# Antibody side chains at a mixed aromatic and basic site on YtxJ

The site poses a mixed chemical problem: a binder must cover exposed phenylalanine, isoleucine and methionine side chains on a helix while accommodating nearby arginines and histidine-bearing loops. The target is the bacillithiol system redox-active protein YtxJ from Flavobacteriia, possibly a single domain of it, and the binder is an antibody Fv. Every structure and binding outcome here comes from computational prediction, not from measurement.

Target sequence: MKGVLPLTSVEELDKLDAHSNEGEGVLIYKHSTRCFISTMAERRLKDWDTGVLPIYYLDLLRYRDVSNEVSRRYGIQHQSPQLLWIKGGKCVEHTSHHGVSSEEIMDWMSHA

Starting Fv: VH: DVQLQESGPSLVKPSQTLSLTCSVTGDSITDDHWSWIRKFPGNRLEYMGYVDHDGDAFYNPSLKSRISITRDTSKNQYYLDLNSVTTEDTATYYCANYPGEYWGQGTLVTVSA VL: DIVLTQSPATLSVTPGNSVSLSCRASQSVGKDVHWYQQKSHESPRLLIKFANELVSGIPSRFSGSGSGTDFTLSINSVETEDFGMYFCQQFYSWHITFGGGTKLEIK

Co-folded model of the target and the binder:
């Protein structure tokens, strides 16, 4: 995916948390490179404008410790794929599997 | 290379539980979603459900009252239990990853009195 | 449930001729359709991903097209090894469904 920010460490998650206090917050996108539903989700996100709401990309197979910390910190059970909207240091919306799409993000923002 | 192998009984009596095992090699079952699919006589395919990488299961609504899909990550296996079978459950049962890139060879299960 | 209707149920063809197999969805599924081949005594084999993307190792005589509700699998110059069952599958929703299949047989 183009224009995404890599999420590869717990230290980067601390920076992500701070970044969530700016604008409309940020998105965390958890992706498994060996999972078909993640491939489907990535295709459904490809046209998202990351200038509107930044996406932090988390490779689940490489950074399992970071994925575990995301679940612990925000209190959202892990799923693959998963999309979380972090605003003000809290998860305000999340979706998984077939719900991961640019259309879902637009729906979330229309309710903000 | 990912390989899947079904195992279990080939004959089950009506009203019993059909129990099958899928053994997966070449990949960890925690890294993908894993399905059961069956083919009836007459070549109709039915998607039965899947278990996700966290062990949560998602079922075909027509089977939801009778089906259970579970896993054992230490054995790298996942399982099908289909309760209260009838002769209409006679089919070839396949394990596969979601949605069907890799398939097992299939196992014919006959439900007969 | 999203119903996939495949037609014809049986298609007889002389090797060397070209054919098209139809799959129609009861609602729009975008491009979220796969095509499978299943020969006698074999497991299903994925041929086409996302309506039109040929799987690596599948002969180039196979192609797919369509989006929304109408999908086509085309086989250019059918070979004897191509005879068998063909299924479409949608994965637009979490509840996967298959078409009823088309049997491709020698004329």
């Amino acid at each position: 995916m183009k224009g995404v920010l890599p999420l590869t460490s717990v230290e980067e998650l601390d920076k992500l948390d701070a970044h969530s206090n700016e604008g409309e917050g940020v998105l965390i996108y958890k992706h498994s490179t060996r999972c078909f539903i993640s491939t489907m989700a990535e295709r459904r996100l490809k046209d998202w404008d990351t200038g509107v709401l930044p996406i932090y990309y988390l490779d689940l197979l490489r950074y399992r410790d970071v994925s575990n910390e995301v679940s612990r910190r925000y209190g959202i059970q892990h799923q693959s794929p998963q999309l979380l909207w972090i605003k003000g240091g809290k998860c305000v919306e999340h979706t998984s599997h077939h719900g991961v799409s640019s259309e879902e993000i637009m729906d979330w923002m229309s309710h903000a | 290379d990912v390989q899947l192998q079904e195992s279990g009984p080939s004959l089950v009596k009506p009203s019993q539980t059909l129990s099958l095992t899928c053994s997966v090699t070449g990949d960890s079952i925690t890294d993908d979603h894993w399905s059961w699919i069956r083919k009836f006589p007459g070549n109709r395919l039915e998607y039965m459900g899947y278990v996700d990488h966290d062990g949560d299961a998602f079922y075909n609504p027509s089977l939801k009252s009778r089906i259970s899909i579970t896993r054992d990550t230490s054995k790298n296996q996942y399982y099908l239990d289909l309760n209260s079978v009838t002769t209409e459950d006679t089919a070839t049962y396949y394990c596969a990853n979601y949605p069907g890139e890799y398939w097992g060879q299939g196992t014919l299960v006959t439900v007969s009195a | 449930d999203i119903v996939l209707t495949q037609s014809p149920a049986t298609l007889s063809v002389t090797p060397g001729n070209s054919v098209s197999l139809s799959c129609r969805a009861s609602q729009s599924v975008g491009k979220d359709v796969h095509w499978y081949q299943q020969k006698s005594h074999e497991s299903p084999r994925l041929l086409i991903k996302f309506a039109n993307e040929l799987v690596s190792g599948i002969p180039s005589r196979f192609s797919g097209s369509g989006s929304g509700t109408d999908f086509t699998l085309s086989i250019n110059s059918v070979e004897t090894e191509d005879f068998g069952m063909y299924f479409c599958q949608q994965f637009y929703s979490w509840h996967i469904t298959f078409g009823g299949g088309t049997k491709l047989e020698i004329k």

Numbering is sequential along each chain and follows no antibody scheme. Each step modifies the reference, the best design so far, which is initially the starting Fv.

Step 1. The replacements are heavy-chain Y50→F / heavy-chain Y98→R / light-chain F50→W. Y50 packs against target I37 and hydrogen-bonds to H97, Y98 lies against target F36, I37 and H98 with a hydrogen bond to the last, and F50 contacts target F36, T39 and R43. Predicted affinity falls sharply. No reliable binding geometry emerges, so the cause is uncertain, although placing a charge beside the hydrophobic patch is plausibly costly.

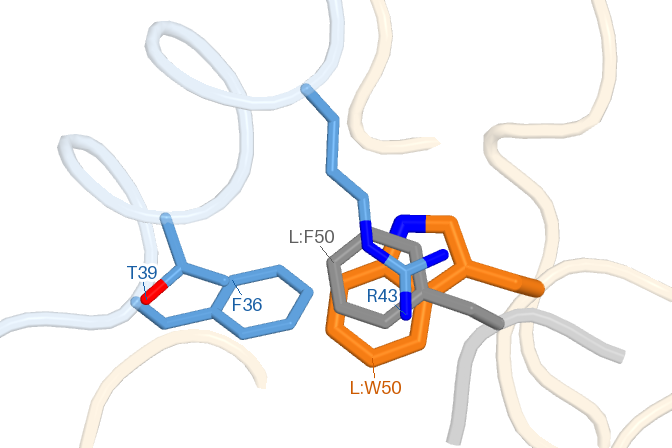
Light-chain F50→W is shown with target F36, T39 and R43, with the old side chain gray, the new one orange and target residues blue. These views use one predicted model apiece and draw its polar contacts as dashes; a bond that most other predictions lack is treated as absent in the text.

Step 2. In heavy-chain D31→E / light-chain E53→L / light-chain S93→G, the original D31 touches target L61 and pairs with R64, E53 pairs with target R43, and S93 makes a backbone hydrogen bond to target H98. Predicted affinity is essentially unchanged, and the reference stays. E31 keeps the R64 salt bridge, while L53 and G93 only graze their partners. The lost interactions appear dispensable here, unless the effects cancel.

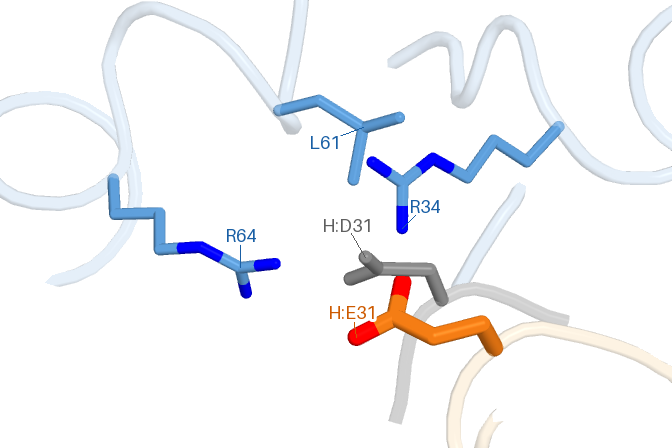
Heavy-chain D31→E is shown with target R34, L61 and R64.

Step 3. Heavy-chain Y98→H / light-chain H34→S / light-chain F50→L alters residues that all rest against target F36. The combination is expected to reduce affinity greatly, and the model cannot place the Fv with confidence. Each new side chain is smaller, so the enclosure around F36 probably opens.

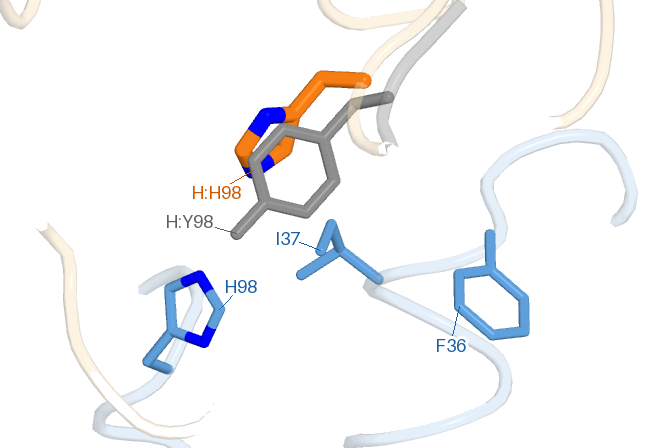
Heavy-chain Y98→H is shown with target F36, I37 and H98.

Step 4. The pair is heavy-chain H33→A / light-chain Y92→P. H33 contacts target C35 and I37 and hydrogen-bonds to the S80 backbone, while the Y92 backbone hydrogen-bonds to target R44. The calculation disfavors the pair and gives no dependable pose. Alanine may leave a gap over I37, and proline may distort CDR-L3.

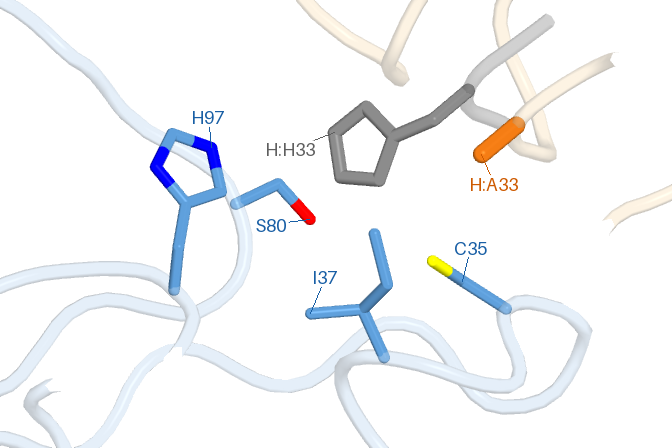
Heavy-chain H33→A is shown with target C35, I37, S80 and H97.

Step 5. Heavy-chain D27→Y / Y50→F changes the salt-bridge partner of target R34 and the tyrosine that meets target I37 and H97. Predicted affinity holds about level, and neither replacement is kept. Y27 lies along R34 and hydrogen-bonds to its backbone, and heavy-chain D32 gains contact with target C35. F50 still touches I37, while heavy-chain D52 takes over hydrogen bonding to H97. The Y50 hydroxyl thus seems replaceable, which shifts suspicion in step 1 toward the other replacements.

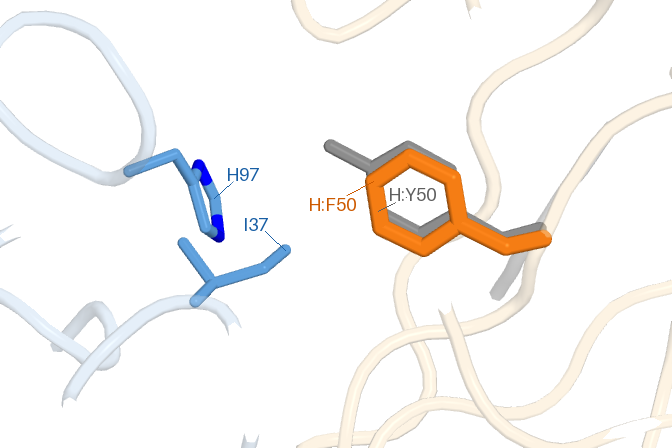
Heavy-chain Y50→F is shown with target I37 and H97.

Step 6. The replacements are heavy-chain D32→L / Y98→F / P99→Y. D32 only skims target R34, C35 and F36, Y98 spans target F36, I37 and H98, and P99 sits against F36. The set is predicted to destabilize the complex severely, and its pose is unreliable. Phenylalanine cannot hydrogen-bond to H98 through its side chain, and a tyrosine in place of the compact proline may crowd F36 or reshape CDR-H3.

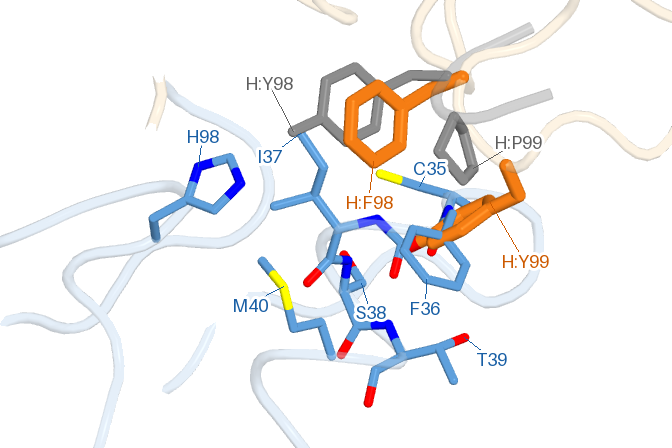
Heavy-chain Y98→F / P99→Y, overlaid on the earlier design's pose, is shown with target C35, F36, I37, S38, T39, M40 and H98.

Step 7. Heavy-chain H33→Y / heavy-chain D52→S / light-chain F91→E affects the contacts of H33 with target C35, I37 and S80, of D52 with target H97, and of F91 with target F36 and M40. Predicted affinity decreases steeply. Without a trustworthy pose the cause remains open, but a carboxylate against F36 and M40 would be poorly solvated and is a likely contributor.

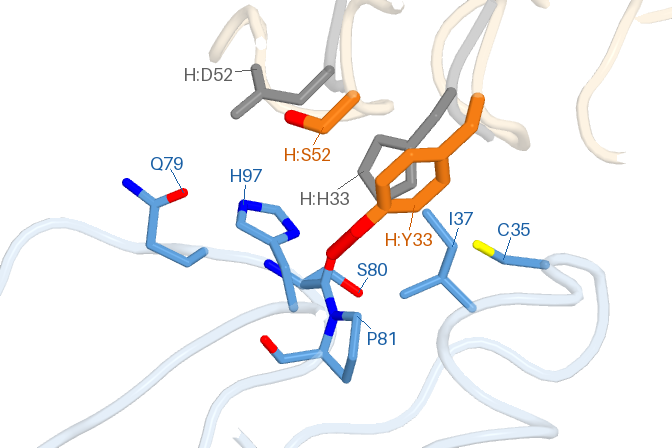
Heavy-chain H33→Y / D52→S is shown with target C35, I37, Q79, S80, P81 and H97.

Step 8. Heavy-chain H33→P / D56→L / Y98→I changes both rings that flank target I37 from CDR-H1 and CDR-H3, along with an aspartate at the fringe of target Q77 and Q79. The calculation strongly disfavors this variant and finds no secure placement. Losing both rings and their hydrogen bonds probably matters more than the peripheral change.

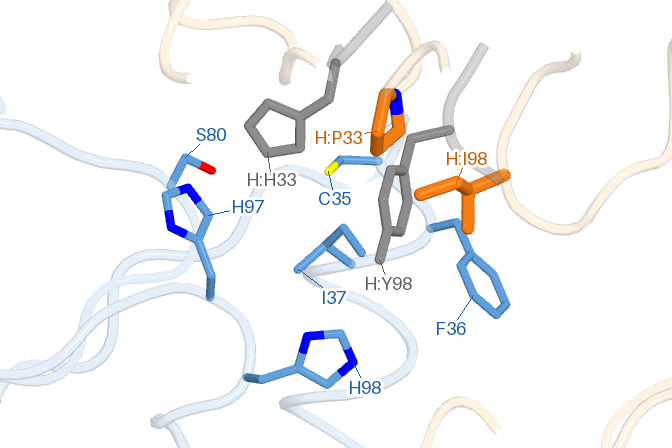
Heavy-chain H33→P / Y98→I is shown with target C35, F36, I37, S80, H97 and H98.

Step 9. In heavy-chain D54→E / light-chain K31→D, the original D54 hardly reaches target H78 and Q79, and K31 has no persistent target contact. Predicted affinity rises, and this design becomes the reference. E54 now lies against H78, D31 forms a salt bridge with target R43, and light-chain F50 gains contact with target M40. Longer reach and the reversal of a positive charge near an arginine both plausibly help, though their shares cannot be separated.

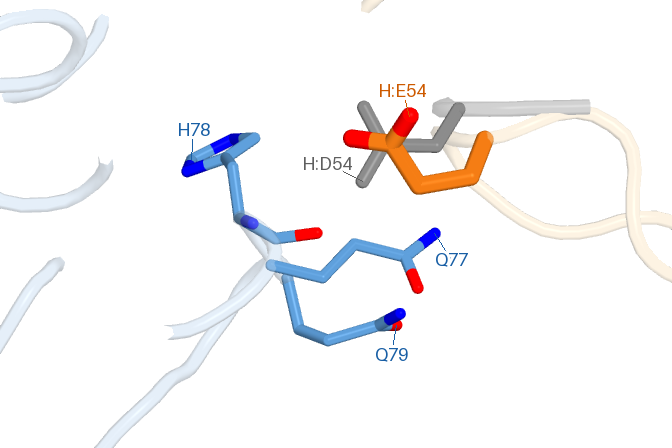
Heavy-chain D54→E is shown with target Q77, H78 and Q79.

Step 10. The set is heavy-chain H33→F / light-chain F91→I / light-chain W94→A. H33 meets target C35, I37 and S80, F91 covers target F36 and M40, and W94 rests on target H98. Predicted affinity decreases, so the step 9 design stays. F33 contacts I37 and H97 but lacks the S80 hydrogen bond. I91 retains its partners and adds backbone hydrogen bonds to target R44 and H98, and A94 still touches H98. Heavy-chain D31 and H53 lose target L61 and S80, respectively, but other contacts form, and the pattern does not clearly explain the decline.

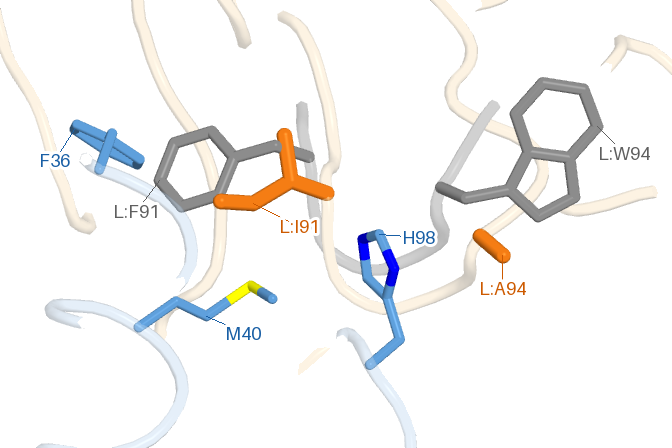
Light-chain F91→I / W94→A is shown with target F36, M40 and H98.

Step 11. Heavy-chain H53→M / light-chain W94→A replaces residues lying against target S80 and H98, respectively. The pair is expected to enhance affinity and is carried into the reference. M53 reaches target S32 and C35 as well as S80, and A94 keeps its H98 contact. Heavy-chain H33 gains packing with S80 and heavy-chain Y50 engages target H97, although heavy-chain D31 loses target L61. Flexible methionine probably fits between the target loops better than histidine, and the tryptophan's bulk appears unnecessary.

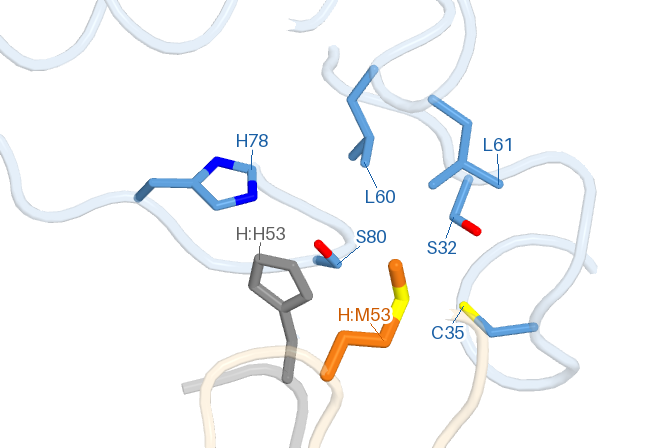
Heavy-chain H53→M is shown with target S32, C35, L60, L61, H78 and S80.

Step 12. Heavy-chain D52→T / Y98→L changes the aspartate against target H97 and the tyrosine across target F36, I37 and H98. The pair is predicted to destabilize the complex and is dropped. T52 scarcely reaches H97, and L98 retains only I37. Heavy-chain Y50 also loses H97, and heavy-chain E54 loses a hydrogen bond to target S80. Leucine apparently cannot supply the tyrosine's combination of a broad ring and a polar tip.

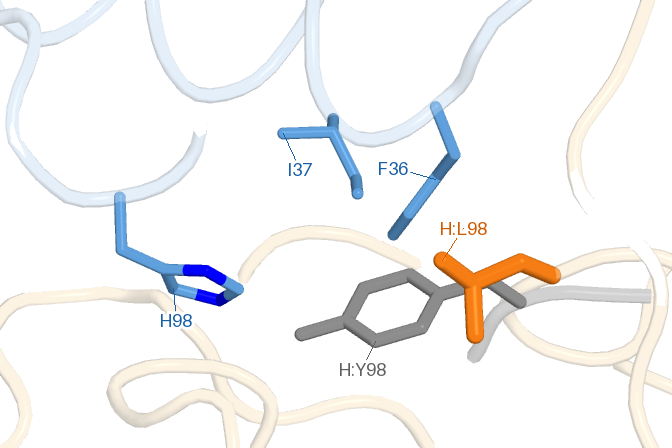
Heavy-chain Y98→L is shown with target F36, I37 and H98.

Step 13. Light-chain F50→P / E53→Y alters CDR-L2, where F50 contacts target F36, T39 and R43 and E53 pairs with R43. Predicted affinity falls by a wide margin. P50 touches only R43, and Y53 finds no lasting partner. Light-chain D31 loses its salt bridge to R43, although light-chain D32 acquires one. Since removing E53 is tolerated in step 2, uncovering F36 is the likelier cause.

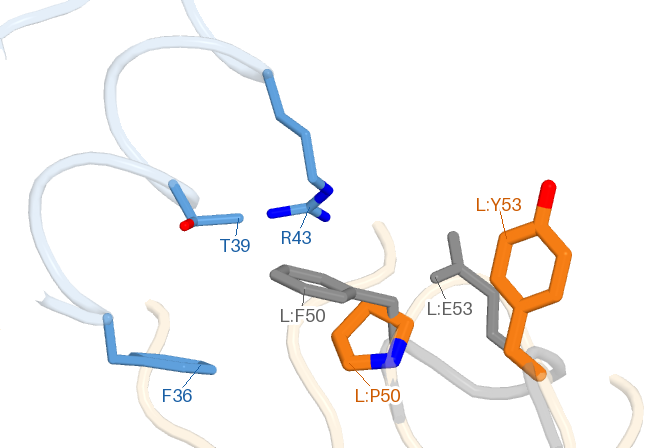
Light-chain F50→P / E53→Y is shown with target F36, T39 and R43.

Step 14. Light-chain D32→S / Y92→H concerns target R44, which D32 holds by a salt bridge and Y92 by a backbone hydrogen bond. The calculation shows no clear preference, leaving the step 11 reference in place. S32 hydrogen-bonds to R44, and H92 preserves the backbone interaction. A neutral polar partner therefore seems adequate for this arginine.

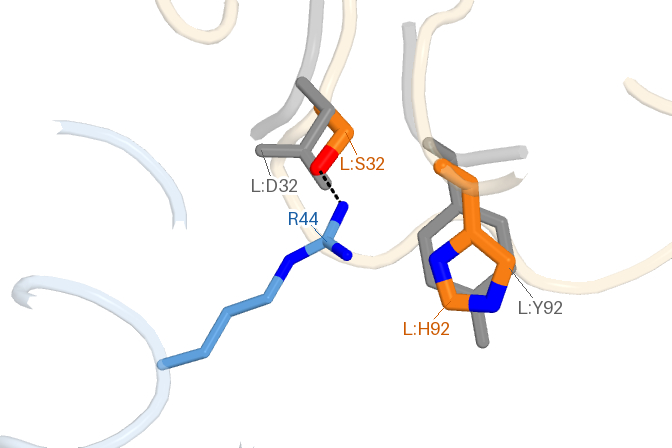
Light-chain Y92→H / D32→S is shown with target R44.

Step 15. The replacements are heavy-chain D31→L / heavy-chain H33→F / light-chain S93→T. D31 touches target R34 and pairs with R64, H33 contacts target C35, I37 and S80 with a hydrogen bond to the S80 backbone, and S93 only brushes target H98. Predicted affinity increases, and the set enters the reference. L31 packs against R34 and target L61, F33 covers I37 and target H97, and T93 remains marginal, while heavy-chain Y50 loses I37 and H97. Added nonpolar packing probably outweighs the lost polar bonds. With H33→F and light-chain W94→A both now present in improved designs, light-chain F91→I becomes the main suspect in step 10, although the backgrounds differ.

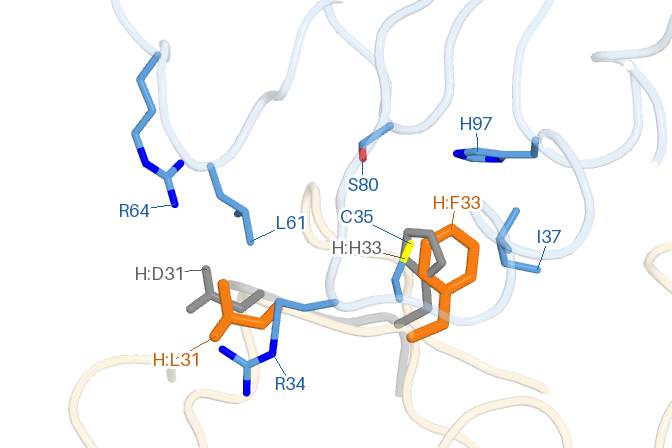
Heavy-chain H33→F / D31→L is shown with target R34, C35, I37, L61, R64, S80 and H97.

The step 15 design is the best overall, with a confidently modelled interface and a predicted affinity far above that of the start. It carries heavy-chain D31→L / H33→F / H53→M / D54→E and light-chain K31→D / S93→T / W94→A.

Final Fv: VH: DVQLQESGPSLVKPSQTLSLTCSVTGDSITLDFWSWIRKFPGNRLEYMGYVDMEGDAFYNPSLKSRISITRDTSKNQYYLDLNSVTTEDTATYYCANYPGEYWGQGTLVTVSA VL: DIVLTQSPATLSVTPGNSVSLSCRASQSVGDDVHWYQQKSHESPRLLIKFANELVSGIPSRFSGSGSGTDFTLSINSVETEDFGMYFCQQFYTAHITFGGGTKLEIK

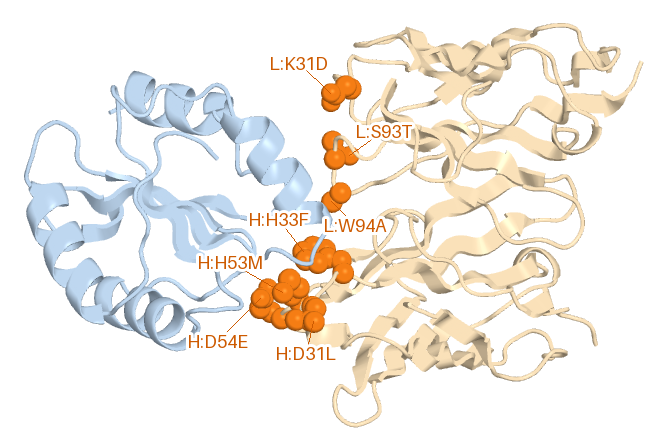
The final complex is shown with the target pale blue, the binder pale orange and the side chains that differ from the start as orange spheres.

The predictions favor a largely aromatic enclosure around target F36, I37 and M40, built from heavy-chain Y98, P99 and F33 and light-chain H34, F50 and F91, with Y98 also hydrogen-bonding to target H98. Beside this core, they favor nonpolar side chains at heavy-chain 31 and 53, facing target L61 and C35, and a glutamate at heavy-chain 54 long enough to reach target H78 and S80. Acidic light-chain residues at 31 and 53 suit target R43, though individual salt bridges at the rim often appear exchangeable, and light-chain 94 can be small. The changes to avoid are those that shrink, charge or crowd the enclosure: every variant replacing heavy-chain Y98, light-chain F50 or light-chain F91 is disfavored by the calculation, although always in company with other replacements.